The target is a peptidyl-prolyl cis-trans isomerase.

Target sequence: MSFGQRDYDRTKPEIDFPGETPPTELVVEDLIEGSGPAVEAGSRVQVHYVGVAWSTGEEFDASWNRGTPLPLTVGVGQVIAGWDQGLLGMKVGGRRRLEIPPHLGYGARGAGSAIGPNETLIFVCDLVSVD

Starting nanobody binder, numbered sequentially: QVQLQESGGGLVQPGGSLRLSCAASGSTLGIYNMGWYRQDPGKGRELVALINFDGITKYAGSVKGRFTISRDNAKNTVYLEMSSLKPEDTAVYYCNAKQPKYGPLLEDFWGQGTQVTVSS

Modelled complex:
């Protein structure tokens, strides 16, 4: 499906470092509004993203570094809850910032060496396509 | 890697109760977020209930107040207590374990499923 201007001419975003206090709830902020139908639970999408840990301000992952967007199905538990909730309503070509508290991310356990316990996450997500 | 085995399904009348069990082997459940999903014929799997490794639970709206998920890490088992069962609860029920994979992705481990049929 077309998405107006070629949004993959966009580049990997810079993520603003977080404030002093991480949020206790999911925070969703559209940086660029997309067009067309909004993502719903069950939508199959491709998403470019950058993830940054709140505590360090450091990037822990980015699909941009791999050159391909991440394919996923929204709302079915394939991804962390902050994504399943936070991507709802996005439109193709949009860019959205998500601030994800630990209970919607990797919780008290964390994820490998990159994400410690009780880490708040910042993702900036580009919705590249919807099937 | 973890292997999951469901049991406790069967035929029950509307208004009845069942308890599903999910026994894990090959790994300890304490490191996983666990869930129950169900699947109607010809449809995708629908989330029923989740319980994370520290015991916090979430439920689908259609089952809230009627179903209770719990875990017993000492027995390496997750349960789904189902009450006030309705015909629309008829489905194959699957136990699920999730752990981080990479980026936002989670890795799923599934049981074989157990049939629950609610009919008069």

All structures here, and all verdicts on binding, are computed rather than measured.

## Trial 1

Q: Suppose Lys58→Arg + Asp108→Ser enter the binder. What happens to binding?

A: Probably little, the model predicts. In CDR2, Arg58 forms a salt bridge with target Asp84, whereas lysine only grazes target Gln85. In CDR3, position 108 loses a faint contact with target Gly77. Binder Tyr37 gains a hydrogen bond to the target's Val76 backbone, yet the new contacts bring no clear benefit. The parent sequence, meaning the best design so far, stays unchanged.

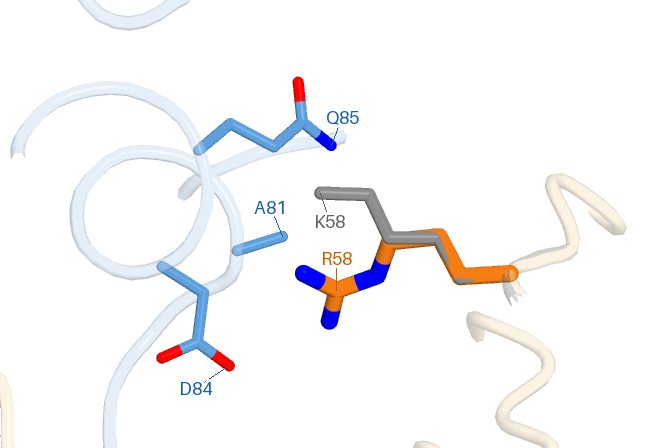
Lys58→Arg near target Asp84 and Gln85, with the old side chain gray, the new one orange and target residues blue. The close-ups each come from a single predicted structure, whose polar contacts are dashed; some don't hold up in repeat predictions, and the text doesn't count them.

## Trial 2

Q: With Pro104→Leu + Asp108→Thr, is the complex more or less stable?

A: Far less stable in the prediction, with no reliable binding pose, so both are dropped. CDR3's Pro104 nestles among target Tyr49, Leu70, Val79 and Trp83 and shares a backbone hydrogen bond with target Ile80. Its compact ring plausibly suits this hydrophobic pocket better than leucine, though the replacements are not tested separately.

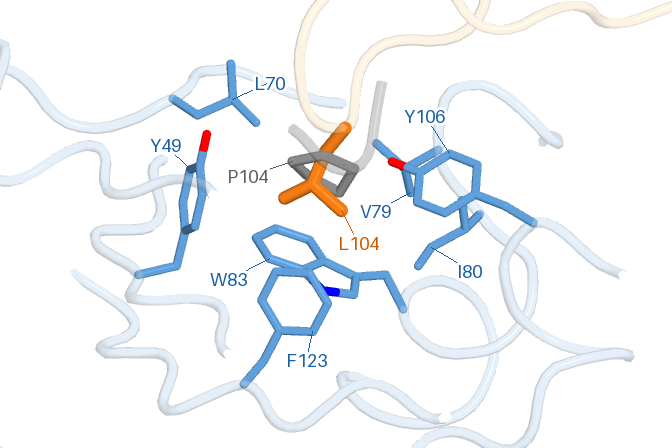
Pro104→Leu among target Tyr49, Leu70, Val79 and Trp83.

## Trial 3

Q: Does Leu29→Ser + Ile31→Phe tighten or loosen the modelled complex?

A: It tightens it, and both CDR1 replacements join the parent sequence. Leu29 has no lasting contact, whereas polar Ser29 hydrogen-bonds to target Arg109. Position 31 only brushes that arginine, before and after. Neighbouring binder Tyr32 gains contact with target Ile80 and a hydrogen bond to the target's Gly105 backbone, so some benefit may be indirect.

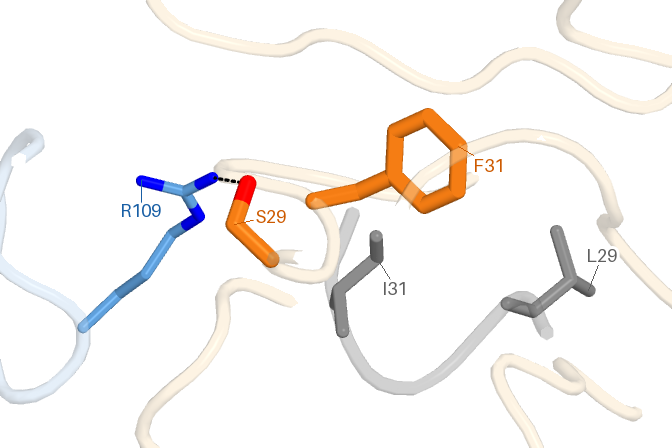
Leu29→Ser + Ile31→Phe beside target Arg109.

## Trial 4

Q: Is Lys58→Arg alone worth synthesizing for tighter binding?

A: Probably not; predicted binding looks unchanged, and the parent sequence stands. Neither side chain steadily reaches the target here. Binder Ser29 gains a backbone hydrogen bond to target Arg109, while binder Lys98 loses its bond to the target's Gly77 backbone.

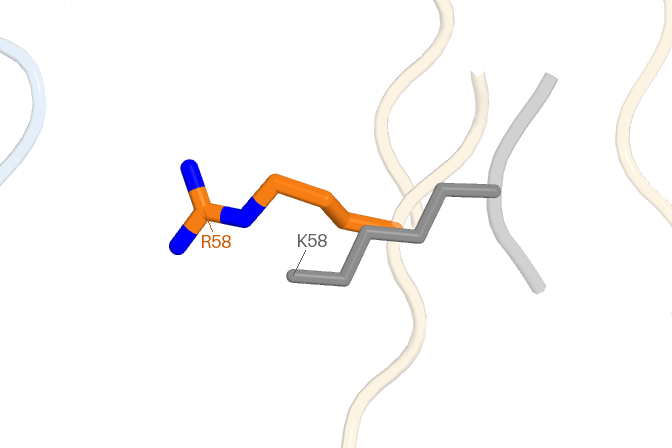
Lys58→Arg, with no target residue near enough to draw.

## Trial 5

Q: Pro100→Leu + Gly103→Ala: keep or toss?

A: Toss; predicted binding worsens sharply, and the binder cannot be placed with confidence. In the parent's CDR3, Pro100 rests against target Tyr106, Arg109 and Ala111, while Gly103's backbone hydrogen-bonds to target Asp61 and Tyr106. Proline restricts a backbone and glycine permits unusual turns, so either replacement could distort the loop.

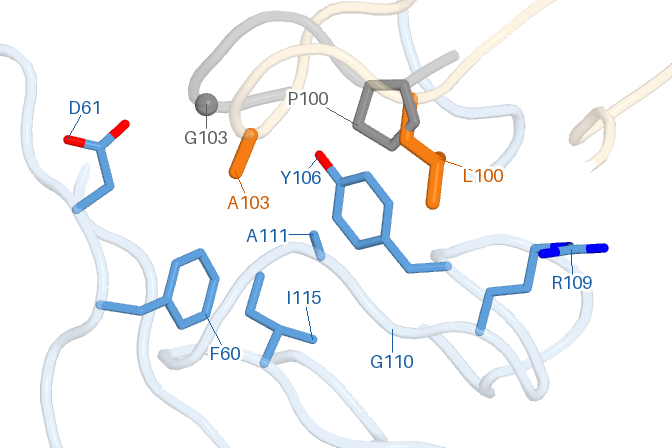
Pro100→Leu + Gly103→Ala near target Asp61, Tyr106, Arg109 and Ala111.

## Trial 6

Q: Suppose the binder receives Leu106→Phe. How does binding respond?

A: Little change is predicted, so leucine stays. Both residues lie against target Gln78, Val79 and Ile80 and share a backbone hydrogen bond with Gln78. The larger ring also reaches target Tyr106. Elsewhere, binder Ser29 and Tyr37 gain hydrogen bonds while Tyr32 and Phe53 lose some packing, perhaps cancelling any benefit.

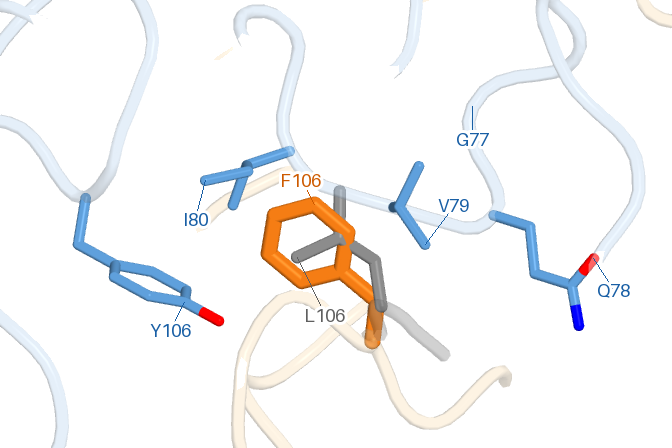
Leu106→Phe beside target Gln78, Val79, Ile80 and Tyr106.

## Trial 7

Q: If Phe31→Ile + Asp108→Ser go in, is the complex more or less stable?

A: About equally stable in the model, so neither is kept. Position 31 still skims target Arg109, and 108 has no steady partner either way. Binder Lys98 trades its hydrogen bond to target Gly77 for packing. This hints, without isolating it, that Ser29 matters more than Phe31 in trial 3.

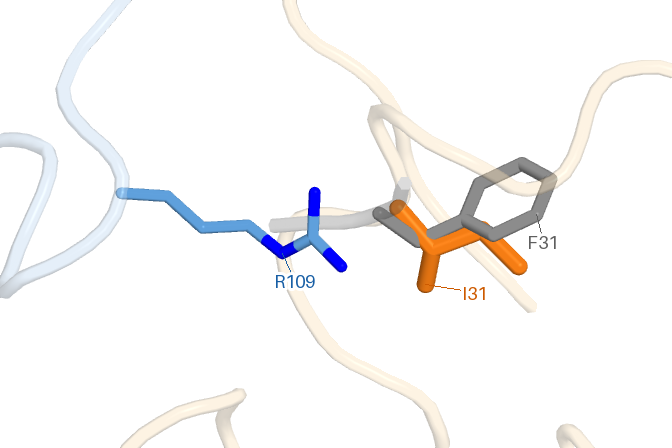
Phe31→Ile beside target Arg109.

## Trial 8

Q: In the model, does Gly103→Arg + Leu106→Tyr tighten or loosen the complex?

A: It loosens it greatly, leaving no trustworthy pose, and both are discarded. Binder position 106 tolerates phenylalanine, so suspicion falls on bulky arginine replacing the glycine whose backbone bonds to target Asp61 and Tyr106. The new tyrosine's hydroxyl could also contribute.

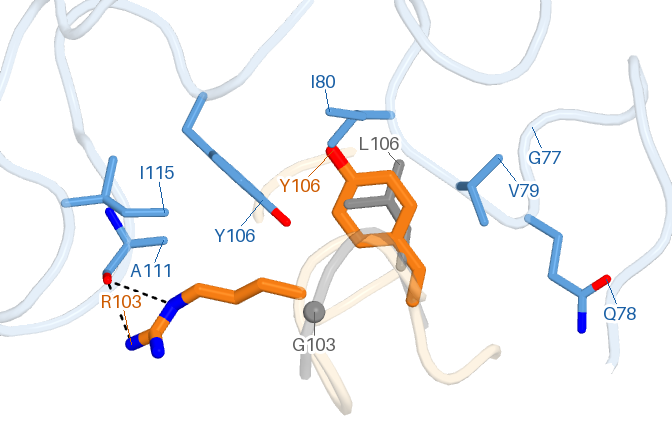
Gly103→Arg + Leu106→Tyr near target Gln78, Ile80, Tyr106 and Ala111.

## Trial 9

Q: Is the Tyr32→Leu variant worth making for tighter binding?

A: Very likely; predicted binding improves greatly, and Leu32 enters the parent sequence. The CDR1 tyrosine contacts target Ile80, Gly105 and Tyr106, hydrogen-bonding to the Gly105 backbone. Leucine gives up that bond and settles against target Tyr106 and Arg109. A smaller aliphatic group seems to fit better beside the aromatic ring and arginine's hydrocarbon stem.

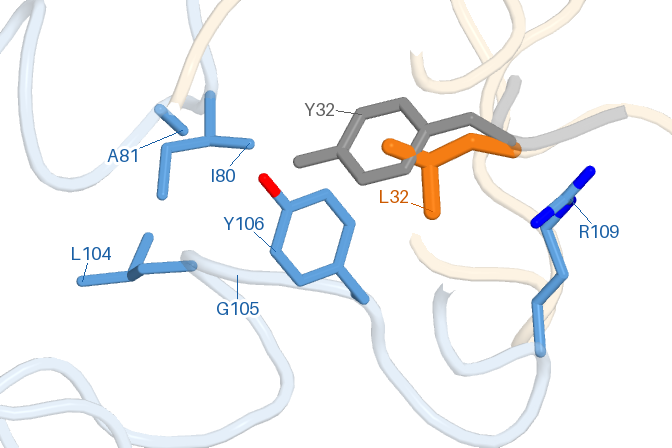
Tyr32→Leu among target Ile80, Gly105, Tyr106 and Arg109.

## Trial 10

Q: Phe53→Arg: keep or toss, binding-wise?

A: Toss; computed binding is far worse, and no dependable pose emerges. CDR2's Phe53 lies against target Ala108 and Arg109. The replacement removes a flat hydrophobic surface and probably puts like charges side by side.

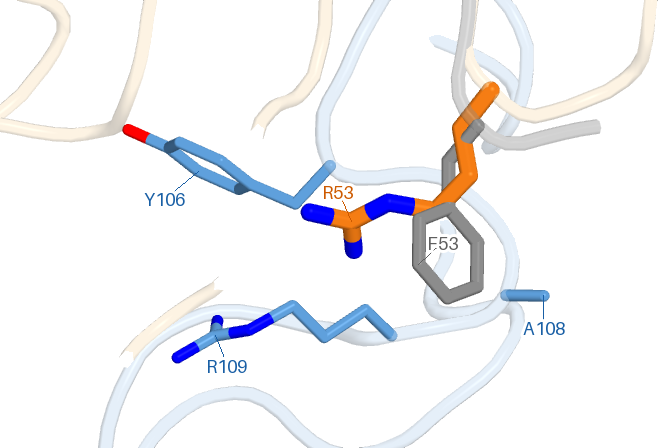
Phe53→Arg near target Tyr106, Ala108 and Arg109.

## Trial 11

Q: Suppose Thr57→Pro + Lys58→Arg are introduced. What happens to binding?

A: It is predicted to improve, and both are carried forward. Unlike the unengaged lysine, Arg58 forms a salt bridge with target Asp84 and hydrogen-bonds to the target's Gly75 backbone. Binder Tyr37 and Asn52 gain bonds to the backbones of target Val76 and His103, respectively. Position 57 makes no steady contact either way. Since Arg58 brings no gain in trials 1 and 4, proline may help orient it, although the parent now also carries Leu32.

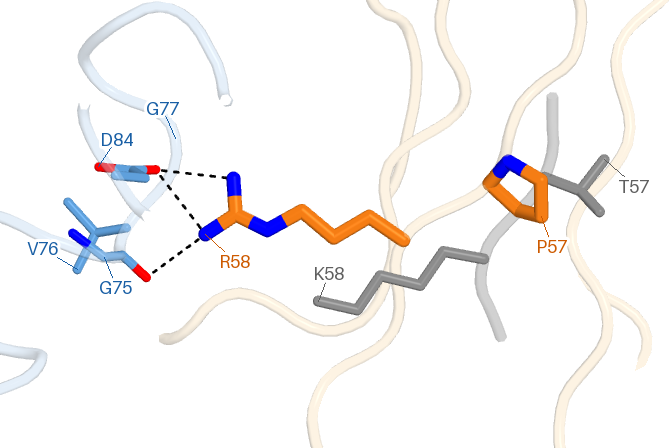
Thr57→Pro + Lys58→Arg near target Gly75, Val76 and Asp84.

## Trial 12

Q: Does Ser29→Ala + Leu105→Phe leave the complex more or less stable?

A: Much less stable, by prediction, so the parent sequence stands. Position 29 only grazes target Arg109 either way. Phe105 keeps leucine's contacts with target Leu70 and Gln78 and adds Leu72 and Val79. However, binder Tyr37 and Arg58 lose their hydrogen bonds to the target backbone. The larger ring may shift the binder, though alanine's part is unresolved.

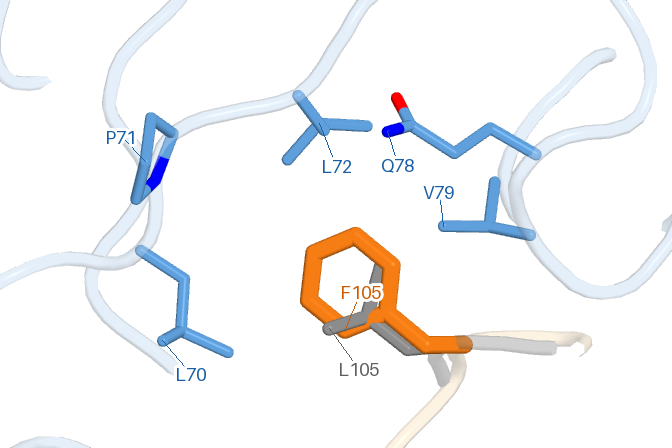
Leu105→Phe among target Leu70, Leu72, Gln78 and Val79.

## Trial 13

Q: Does Lys98→Ser + Asp108→Ser tighten or loosen the computed complex?

A: It tightens it, and both CDR3 serines join the parent sequence. Lys98's packing and hydrogen bond with target Gly77 disappear, position 108 remains unengaged, and binder Leu105 eases off target Gln78. These contacts do not explain the gain.

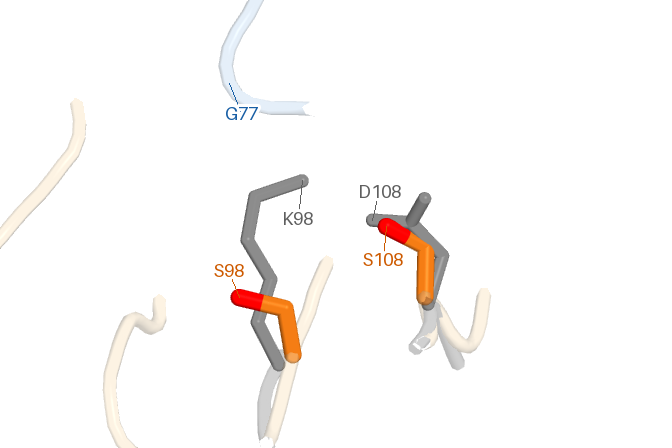
Lys98→Ser + Asp108→Ser near target Gly77.

## Trial 14

Q: Is Leu105→Ser worth synthesizing if the goal is tighter binding?

A: Probably not; expected binding is about the same, so leucine remains. In this parent, either residue only brushes target Leu70, Gln78 and Val79, suggesting there is little hydrophobic packing to lose.

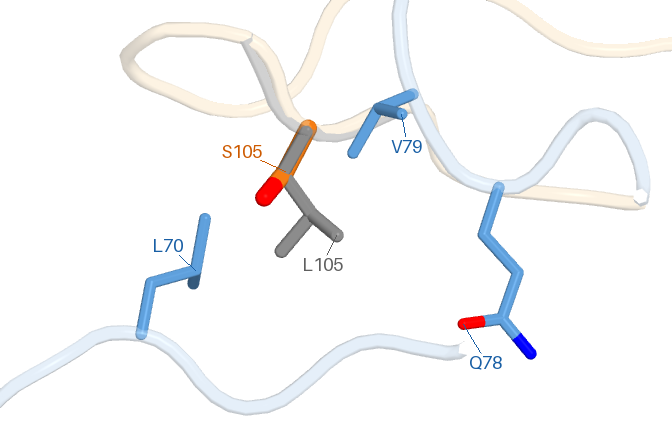
Leu105→Ser beside target Leu70, Gln78 and Val79.

## Trial 15

Q: Phe31→Gln + Arg58→Tyr: keep or toss?

A: Toss; modelled binding is far worse. Gln31 engages target Arg109 more closely, but binder Gly30 loses its hydrogen bond there, and binder Leu32 loses its packing against target Tyr106 and Arg109. Uncharged Tyr58 rests on target Gln85, forfeiting the bonds to Asp84 and Gly75. Either disruption could account for the decline.

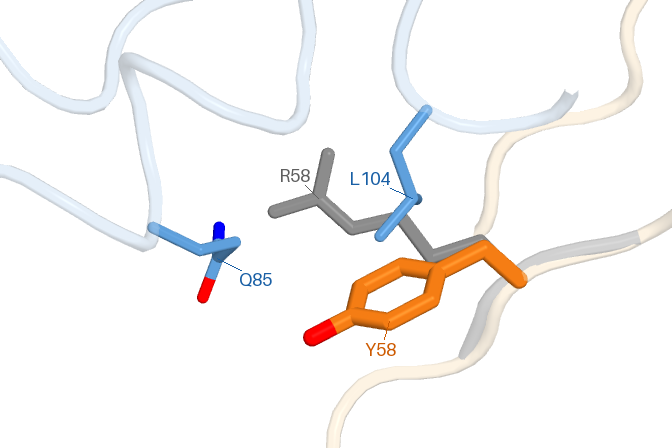
Arg58→Tyr near target Gln85 and Leu104.

## What the target wants

The best design comes from trial 13 and is predicted to bind far better than the start, with a confidently modelled interface. It carries Leu29→Ser + Ile31→Phe + Tyr32→Leu + Thr57→Pro + Lys58→Arg + Lys98→Ser + Asp108→Ser.

Final sequence: QVQLQESGGGLVQPGGSLRLSCAASGSTSGFLNMGWYRQDPGKGRELVALINFDGIPRYAGSVKGRFTISRDNAKNTVYLEMSSLKPEDTAVYYCNASQPKYGPLLESFWGQGTQVTVSS

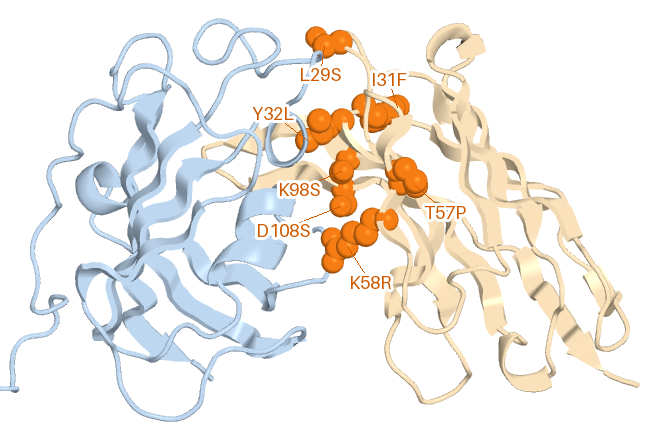
The final complex, with the target pale blue, the binder pale orange and replaced side chains as orange spheres.

The predictions favor a CDR3 with Pro104 in the target's hydrophobic pocket, Gly103 bonding through its backbone, Pro100 against target Tyr106, and leucine or phenylalanine at binder position 106. Around target Arg109, they favor hydrophobic Leu32 and Phe53. Binder Arg58, accompanied by Pro57, supplies a positive charge for target Asp84. Serines at binder positions 98 and 108 are favored as a pair, despite making no steady contact.

The predictions argue against arginine at binder position 53 and, from paired replacements only, against disturbing the CDR3 prolines and glycine, enlarging Leu105 or placing tyrosine at 58. Added contacts at one site are no guarantee of better predicted binding, especially when others are lost.